Scientist: The target is the HalOD1 output domain-containing protein from Natrinema: MTKNENGRIHRFDSIADETPTEAVIRSHASLRDKQPIDLSPLADAIPCNALNALVNTGDEVTVTFTYEGTQTTVHGDGEIVIHEPA

The starting antibody Fv, numbered sequentially along each chain, is: VH: QVQLQQSGAEVKKPGESLKISCKGSGYSFTVSFIGWVRQMPGKGLEWMGIILPGADYIRYSPSFQGQVTISADKSISTAYMQWSSLKASDTAMYYCARTSFYIGIIVRSDDDDPEEIWGQGTMVTVSS VL: DIQMTQSPSTLSASVGDRVTITCRASQSVSSGLAWYQQKPGKAPKLLIYQASTLQSGVPSRFSGSESGTEFTLTISSLQPDDFATYYCQQQWSEPFTFGQGTKLEIK

Backbone model:
């Protein structure tokens, strides 16, 4: 059986002075070996102000949305989890 | 339990100002969207706009942009809709709703009930 | 803006009937479609979201389906409590427009 049946999970941490929006873009750019300018606009997948506000509300909040063909989850503690479908 | 309590019915004259309220309880007010919906007498539902109180993130339907102001006071878990100068055509029922879906998929705190809840409505009548 | 065209405007039916209500989007809304029930003098009640997912507490006789830009609400066996007005709403792209409504009346 192929590994693709289970999908793949990629984990990233935010870095100092980085907004949740910036962390999502950096994580996806790194995962795909691309520059941020080469990704689809994040604002088309989620309003960036809403993402930043929701994540910064508290450590136990998570926000999940579809971006770049993946399910992307942003945690209040600064972790970014990218789920590639099988 | 999650509840939205709206302010009472209003009878106003054209040109008067008005601010109506929508108070949330039983959930995390700042991390949930509050949508506003108008229903004119005998008519269908119209989406007016939405607010995310924790961010002061506010969006309006183009039909209502510049006609009303949506706001919130986080300290008392209350959202507002405000007119600076009412018109007879503002006569309608106004609903607020805690929306469970807005921008694709939003996963909130595990403590919150994800259920969509509506206020009971505020009837606004504007007549000479 | 995405227009939601709902049909029929009025539907007469008897208890026990299977009824369908259709909503057509003017462009793709993916599965971002909700169905609401509203009774006179009451706030709307969410029945279905994401085209086919039942809201908690909604009876299983309600179901939703999609085909392209057409969406269907089905009530498999109509009950007295189901006589109401039904609205679709697309929740994909602002403004989140409603259909014009379908009034379901007792025959």
């Amino acid at each position: 059986m192929t590994k693709n049946e289970n999908g793949r999970i990629h984990r990233f941490d935010s870095i100092a002075d980085e907004t949740p929006t910036e962390a999502v873009i950096r994580s996806h750019a790194s995962l795909r070996d691309k520059q941020p300018i080469d990704l689809s606009p994040l604002a088309d997948a989620i309003p960036c102000n809403a993402l930043n506000a929701l994540v910064n509300t508290g450590d136990e909040v998570t926000v999940t949305f579809t971006y770049e063909g993946t399910q992307t989850t942003v945690h209040g503690d600064g972790e970014i989890v990218i789920h590639e479908p099988a | 339990q999650v509840q939205l309590q709206q302010s009472g019915a209003e009878v106003k004259k054209p040109g008067e100002s008005l601010k109506i309220s929508c108070k949330g309880s039983g959930y995390s007010f700042t991390v949930s969207f509050i949508g506003w919906v108008r229903q004119m007498p005998g008519k269908g539902l119209e989406w007016m706009g939405i607010i995310l109180p924790g961010a002061d993130y506010i969006r309006y339907s183009p039909s209502f942009q510049g006609q009303v102001t949506i706001s919130a006071d986080k300290s008392i878990s209350t959202a507002y809709m405000q007119w600076s100068s009412l018109k007879a055509s503002d006569t309608a029922m106004y609903y607020c709703a805690r929306t469970s879906f807005y921008i694709g998929i939003i996963v909130r705190s595990d403590d919150d009930d994800p259920e969509e809840i509506w206020g009971q409505g505020t009837m606004v009548t504007v007549s000479s | 803006d995405i227009q939601m065209t709902q049909s029929p405007s009025t539907l007469s039916a008897s208890v026990g009937d299977r009824v369908t209500i259709t909503c057509r989007a003017s462009q793709s809304v993916s599965s971002g479609l909700a169905w609401y029930q509203q009774k006179p003098g009451k706030a709307p009640k969410l029945l279905i979201y994401q085209a086919s997912t039942l809201q908690s507490g909604v009876p299983s006789r309600f179901s939703g389906s999609e085909s392209g830009t057409e969406f269907t609400l089905t009530i498999s066996s109509l009950q007295p409590d189901d006589f109401a007005t039904y609205y679709c709403q697309q929740q994909w792209s602002e403004p989140f427009t409603f259909g014009q409504g379908t009034k379901l009346e007792i025959k």

Colleague: All structures and binding effects here are computed rather than measured, and may be mistaken.

Scientist: The first round combines heavy Phe33Tyr, Ile106Tyr and Ser109Ile. Phe33 has no steady contact, Ile106 grazes target Thr64, and Ser109 grazes target Glu60 and Val61. Does the variant retain, exceed or fall short of the starting design's binding?

Colleague: It falls short in the prediction. No reliable pose emerges, so the cause is unclear.

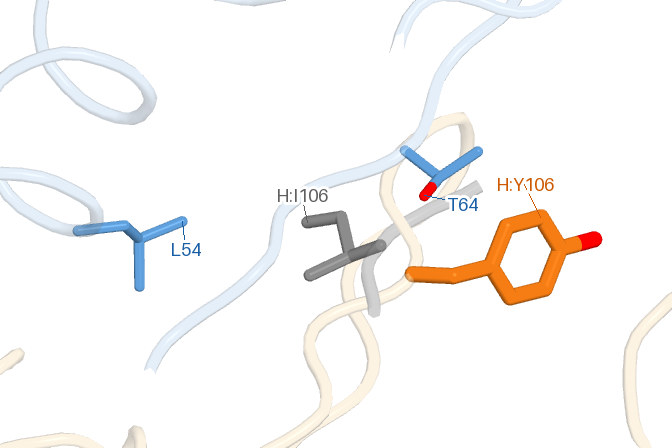
Heavy Ile106Tyr near target Leu54 and Thr64, with the old side chain gray, the new one orange and target residues blue. Dashes in these pictures mark polar contacts in a single prediction; some don't hold up in repeat predictions, and the text doesn't count them.

Scientist: Heavy Tyr57 rests on target Pro47, and heavy Ile103 brushes target Ala45 and Pro47. Should I expect Tyr57Asp with Ile103Phe to boost binding?

Colleague: No, expect little change, so the parent sequence stays. Asp57 loses the contact and Phe103 remains peripheral, suggesting that tyrosine's packing on proline is dispensable.

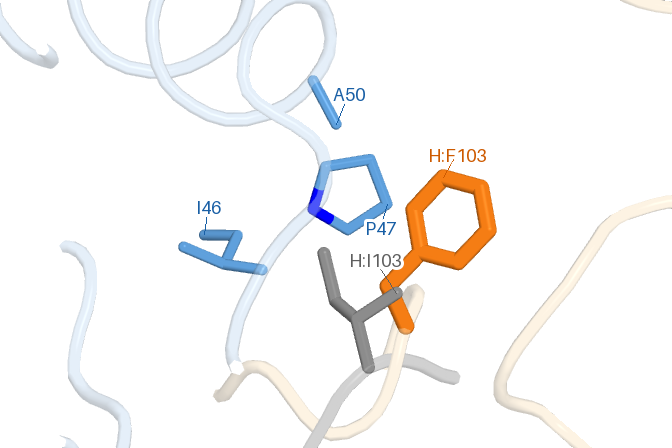
Heavy Ile103Phe with target Ile46, Pro47 and Ala50.

Scientist: Heavy Leu52 lies against target Ala50 and Leu54. What happens with heavy Leu52Ser plus Tyr57Asn, which again removes the ring on target Pro47?

Colleague: Binding likely goes down, and the pose is uncertain. Small, polar serine may cover that hydrophobic helix poorly, though its effect isn't isolated.

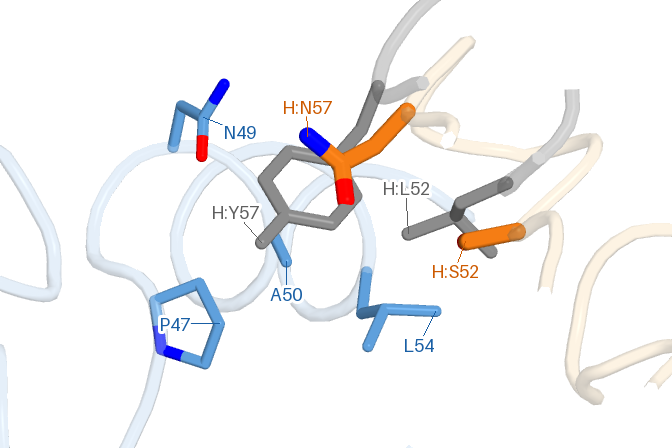
Heavy Leu52Ser and Tyr57Asn with target Pro47, Asn49, Ala50 and Leu54.

Scientist: Do heavy Tyr57Asp and Ser109Val, replacing the ring on target Pro47 and the serine skimming target Glu60 and Val61, strengthen the hold?

Colleague: Yes, predicted binding strengthens, and this becomes the parent sequence. Asp57 has no steady contact, while Val109 packs against target Glu60. Valine favors extended backbones, which may suit CDR-H3 beside the target's strand, but neither substitution appears alone.

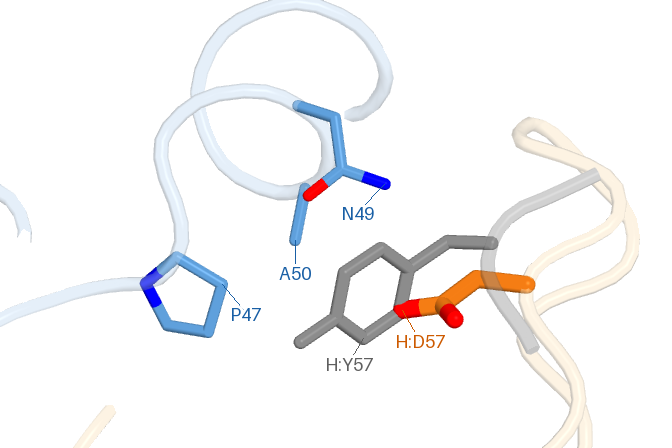
Heavy Tyr57Asp with target Pro47, Asn49 and Ala50.

Scientist: Heavy Gly104 grazes target Thr64 and Phe65. Heavy Asp110 packs against target Glu60, and their backbones hydrogen-bond. Would Gly104Leu with Asp110Ser bind less well than the parent sequence?

Colleague: Yes, far less well by prediction, with no dependable pose. The loop may need glycine's flexibility, although Ser110 could also be responsible.

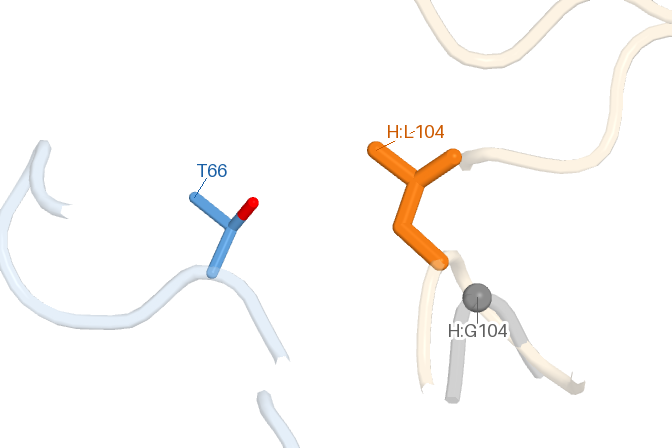
Heavy Gly104Leu near target Thr66.

Scientist: If the binder carried only heavy Asp110Lys, at that contact with target Glu60, would binding get stronger?

Colleague: No, it is predicted to weaken. Lys110 keeps both the backbone bond and the packing. Opposite charges look attractive, but no salt bridge appears, and the contacts don't explain the decline.

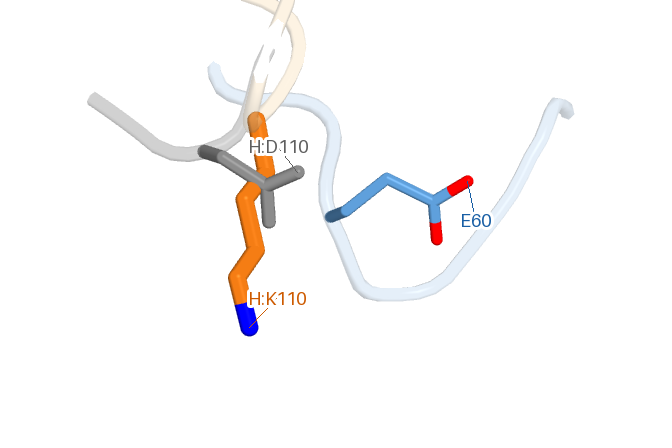
Heavy Asp110Lys with target Glu60.

Scientist: Heavy Arg108 pairs its backbone with target Thr62. Does Arg108Ile retain, exceed or fall short of the parent sequence's binding?

Colleague: Predicted binding falls short, and the pose is unresolved. Isoleucine can make the same backbone bond, so the reason is unclear.

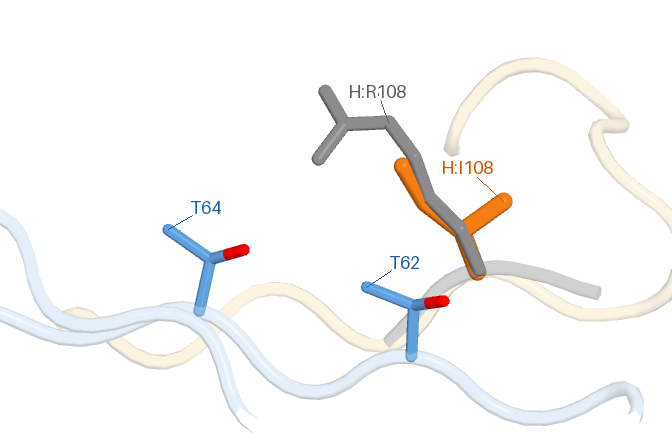
Heavy Arg108Ile with target Thr62 and Thr64.

Scientist: Heavy Tyr27 has no steady contact, Val31 packs against target Thr57, and Tyr102 brushes target Pro47. Should I expect a boost from heavy Tyr27Trp, Val31Ala and Tyr102Pro?

Colleague: No, expect a decline. Trp27 finds no steady partner and Pro102 packs against target Pro47, while Ala31 only skims target Leu54, Thr57 and Val61. Alanine may be too short to fill that spot.

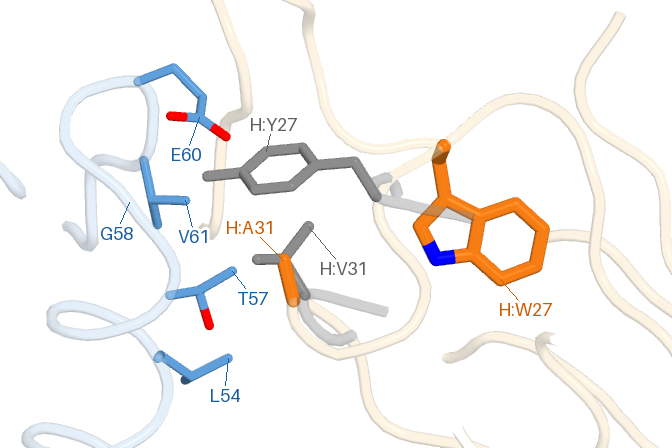
Heavy Val31Ala and Tyr27Trp with target Leu54, Thr57, Gly58, Glu60 and Val61.

Scientist: Heavy Asp57 lacks a steady contact, and heavy Ile106 bonds through its backbone to target Thr64. What happens with Asp57Val plus Ile106Ser?

Colleague: Binding likely drops, although Val57 reaches target Ala50 and Ser106 keeps the bond. Perhaps unbranched serine supports an extended backbone less well.

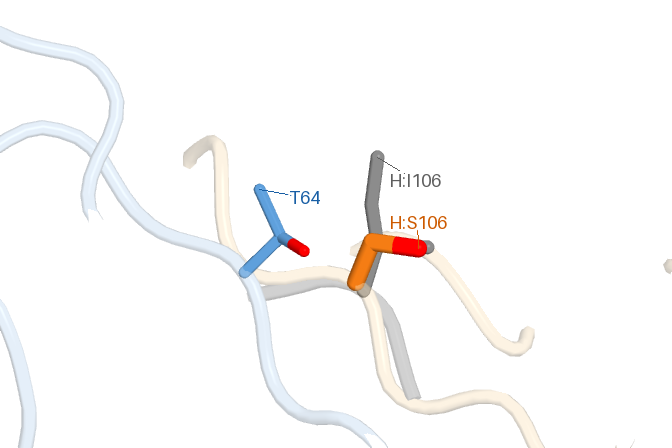
Heavy Ile106Ser with target Thr64.

Scientist: Heavy Val31 sits on target Thr57, and heavy Val109 on target Glu60. Do Val31Trp and Val109His strengthen the hold?

Colleague: No, predicted binding gets much weaker, with no trustworthy pose. Either ring may be too bulky for a valine's place.

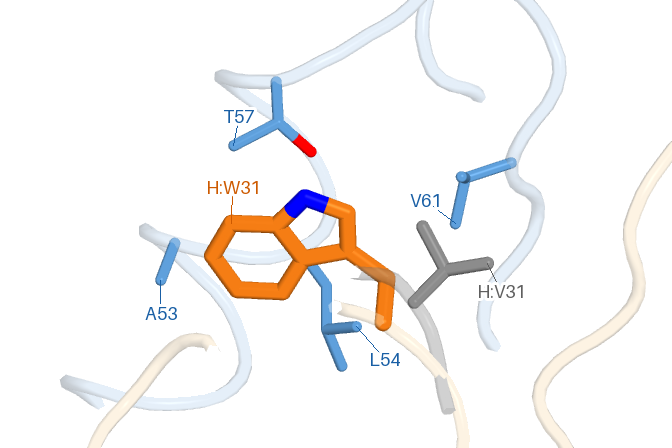
Heavy Val31Trp with target Ala53, Leu54, Thr57 and Val61.

Scientist: Would heavy Leu52His with Ile106Thr bind less well? Leu52 covers target Ala50 and Leu54, and Ile106 pairs with target Thr64's backbone.

Colleague: Yes, much less well in the model, and no clear pose forms. Both variants with a polar residue at heavy 52 decline, hinting that it needs to be hydrophobic.

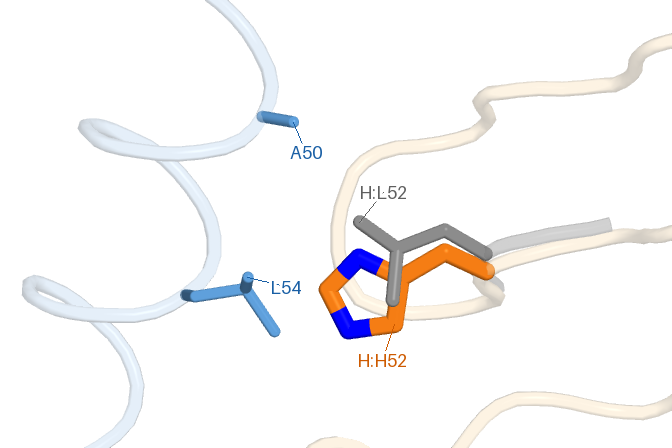
Heavy Leu52His, with the variant laid onto the earlier design's pose, beside target Ala50 and Leu54.

Scientist: Heavy Gly54, in CDR-H2, just grazes target Ala53. With Gly54Val, would binding get stronger?

Colleague: Yes, predicted binding gets far stronger, and this becomes the parent sequence. Val54 packs against target Ala53 and Leu54, probably burying hydrophobic helix surface that glycine leaves exposed.

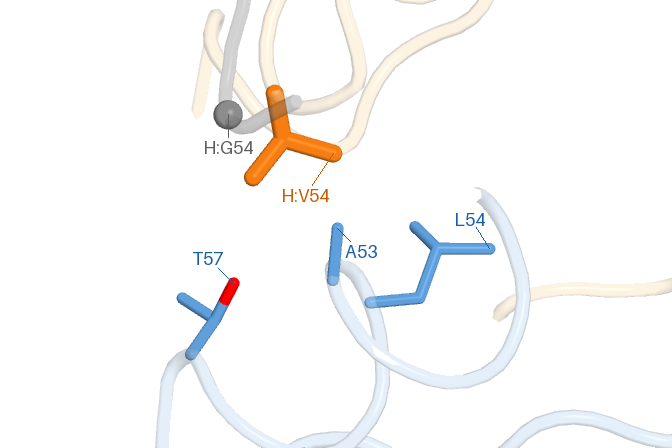
Heavy Gly54Val with target Ala53, Leu54 and Thr57.

Scientist: Heavy Ile105 packs against target Ile46, Ile106 bonds to target Thr64's backbone, and Asp111 brushes target Thr62. Do heavy Ile105Glu, Ile106Thr and Asp111Tyr together retain, exceed or fall short of the parent sequence's binding?

Colleague: They fall far short in the prediction, and the pose shifts. Glu105 loses its contact and Thr106 its bond, while Tyr111 meets target Val61. Along the target helix, heavy Val31 and Val54 gain contacts, but heavy Val54 and Val107 leave target Leu54, and heavy Leu52 leaves target Ala50. Putting a charge beside hydrophobic target Ile46 is a plausible cause.

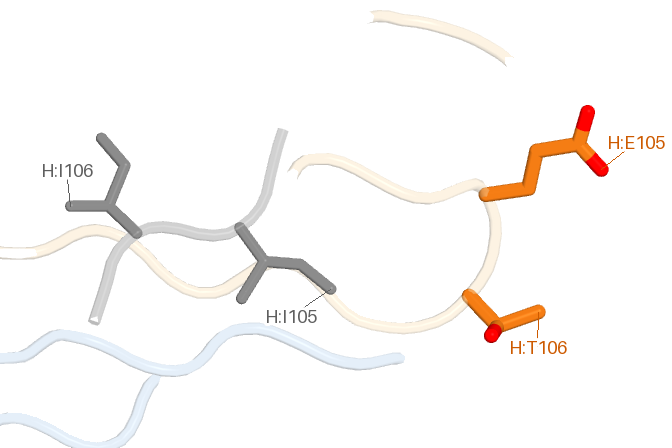
Heavy Ile106Thr and Ile105Glu, with the old binder laid onto the new pose and no target residue close enough to draw.

Scientist: Should I expect a boost from heavy Val54His and Ile106Ala, replacing the valine on target Ala53 and Leu54 and the isoleucine paired with target Thr64?

Colleague: No, expect a steep decline. His54 packs against target Ala53 and hydrogen-bonds to its backbone, but loses target Leu54. Ala106 keeps its backbone bond. The lost hydrophobic packing may outweigh the new bond, though alanine could contribute.

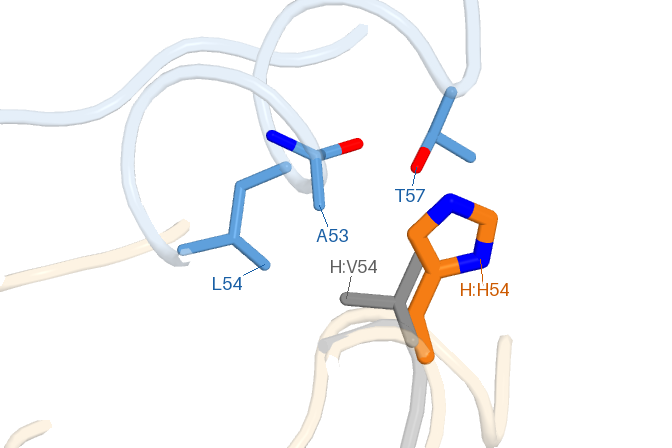
Heavy Val54His with target Ala53, Leu54 and Thr57.

Scientist: Heavy Ser28 has no steady contact, and heavy Ile106 still pairs with target Thr64. What happens with Ser28Thr plus Ile106Thr?

Colleague: Binding likely goes up, and both join the parent sequence. Thr28 makes no steady contact, Thr106 keeps the bond, and heavy Asp110 stops packing against target Glu60. These contacts don't explain the gain. Threonine, beta-branched like isoleucine, seems tolerated at 106, so its earlier declines may reflect the accompanying substitutions.

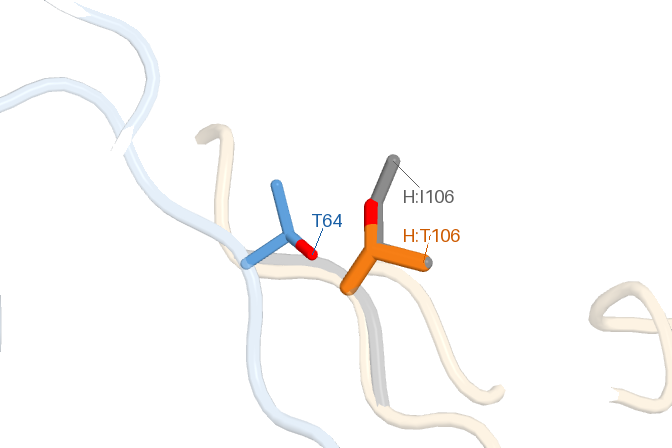
Heavy Ile106Thr with target Thr64.

Scientist: Heavy Thr30 lightly touches target Thr57. Does Thr30Lys strengthen the hold?

Colleague: No, predicted binding stays roughly level, so the parent sequence stands. Lys30 remains marginal. Heavy Tyr27 gains packing on target Thr57 and Glu60 and a hydrogen bond to the latter, without evident benefit.

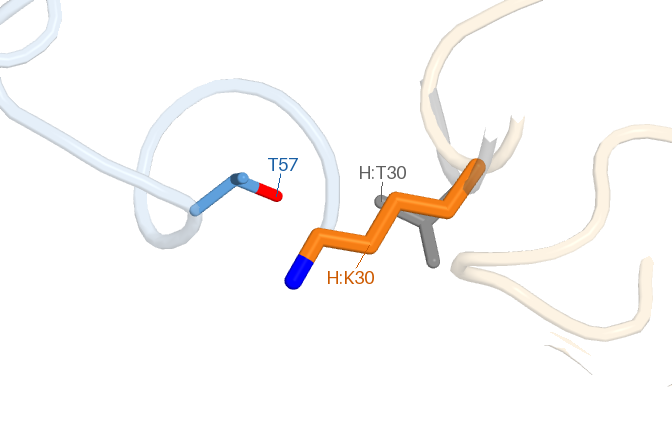
Heavy Thr30Lys with target Thr57.

Scientist: Heavy Arg108 and Asp110 make backbone bonds to target Thr62 and Glu60, while light Phe96 has no steady contact. Would heavy Arg108Ile and Asp110Lys with light Phe96Leu bind less well?

Colleague: No, they are predicted to bind better, and all three are kept. Both bonds persist, Lys110 packs against target Glu60, light Leu96 has no steady contact, and heavy Leu52 loses target Ala50. Each heavy substitution lowers predicted binding alone in an earlier parent sequence, so the gain may depend on their pairing, the intervening changes or the light substitution.

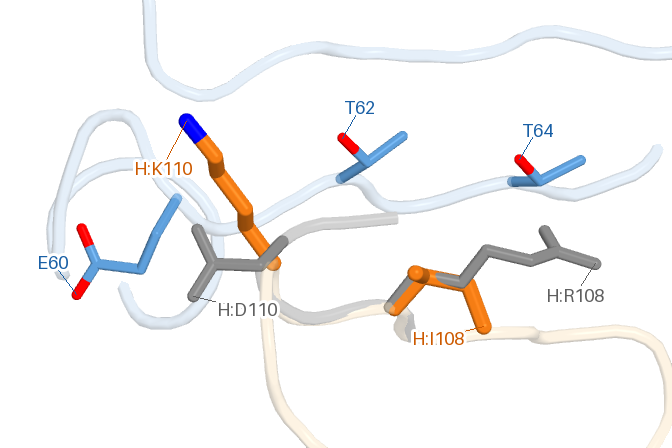
Heavy Arg108Ile and Asp110Lys with target Glu60, Thr62 and Thr64.

Scientist: Which design is best overall?

Colleague: That one, with a confident modelled interface and far better predicted binding than the start. It carries heavy Ser28Thr, Gly54Val, Tyr57Asp, Ile106Thr, Arg108Ile, Ser109Val and Asp110Lys, plus light Phe96Leu: VH: QVQLQQSGAEVKKPGESLKISCKGSGYTFTVSFIGWVRQMPGKGLEWMGIILPVADDIRYSPSFQGQVTISADKSISTAYMQWSSLKASDTAMYYCARTSFYIGITVIVKDDDPEEIWGQGTMVTVSS VL: DIQMTQSPSTLSASVGDRVTITCRASQSVSSGLAWYQQKPGKAPKLLIYQASTLQSGVPSRFSGSESGTEFTLTISSLQPDDFATYYCQQQWSEPLTFGQGTKLEIK

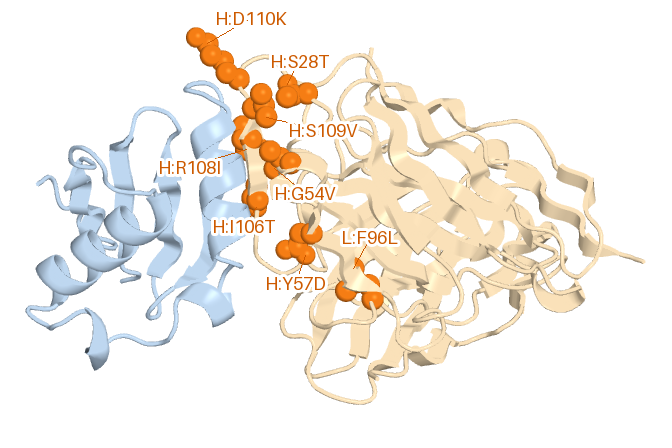
The whole final complex, target pale blue and binder pale orange, with side chains that differ from the start as orange spheres.

Scientist: What does this target want from a binder?

Colleague: The predictions favor compact hydrophobic side chains on its helix. Heavy Val31, Leu52, Val54 and Val107 surround target Leu54, with Val54 the clearest single gain. Heavy Ala55 meets target Ala50, and heavy Ile105 covers target Ile46.

They also favor an extended CDR-H3, with heavy 106, 108 and 110 bonding backbone to backbone with target Thr64, Thr62 and Glu60. Isoleucine or threonine suits 106 and valine suits 109, while Ile108 and Lys110 help only in combination.

Judging from combined substitutions, the predictions argue against polar or charged residues at heavy 52, 54 and 105, shrinking 31 or 106, rings at 31 or 109, and replacing Gly104.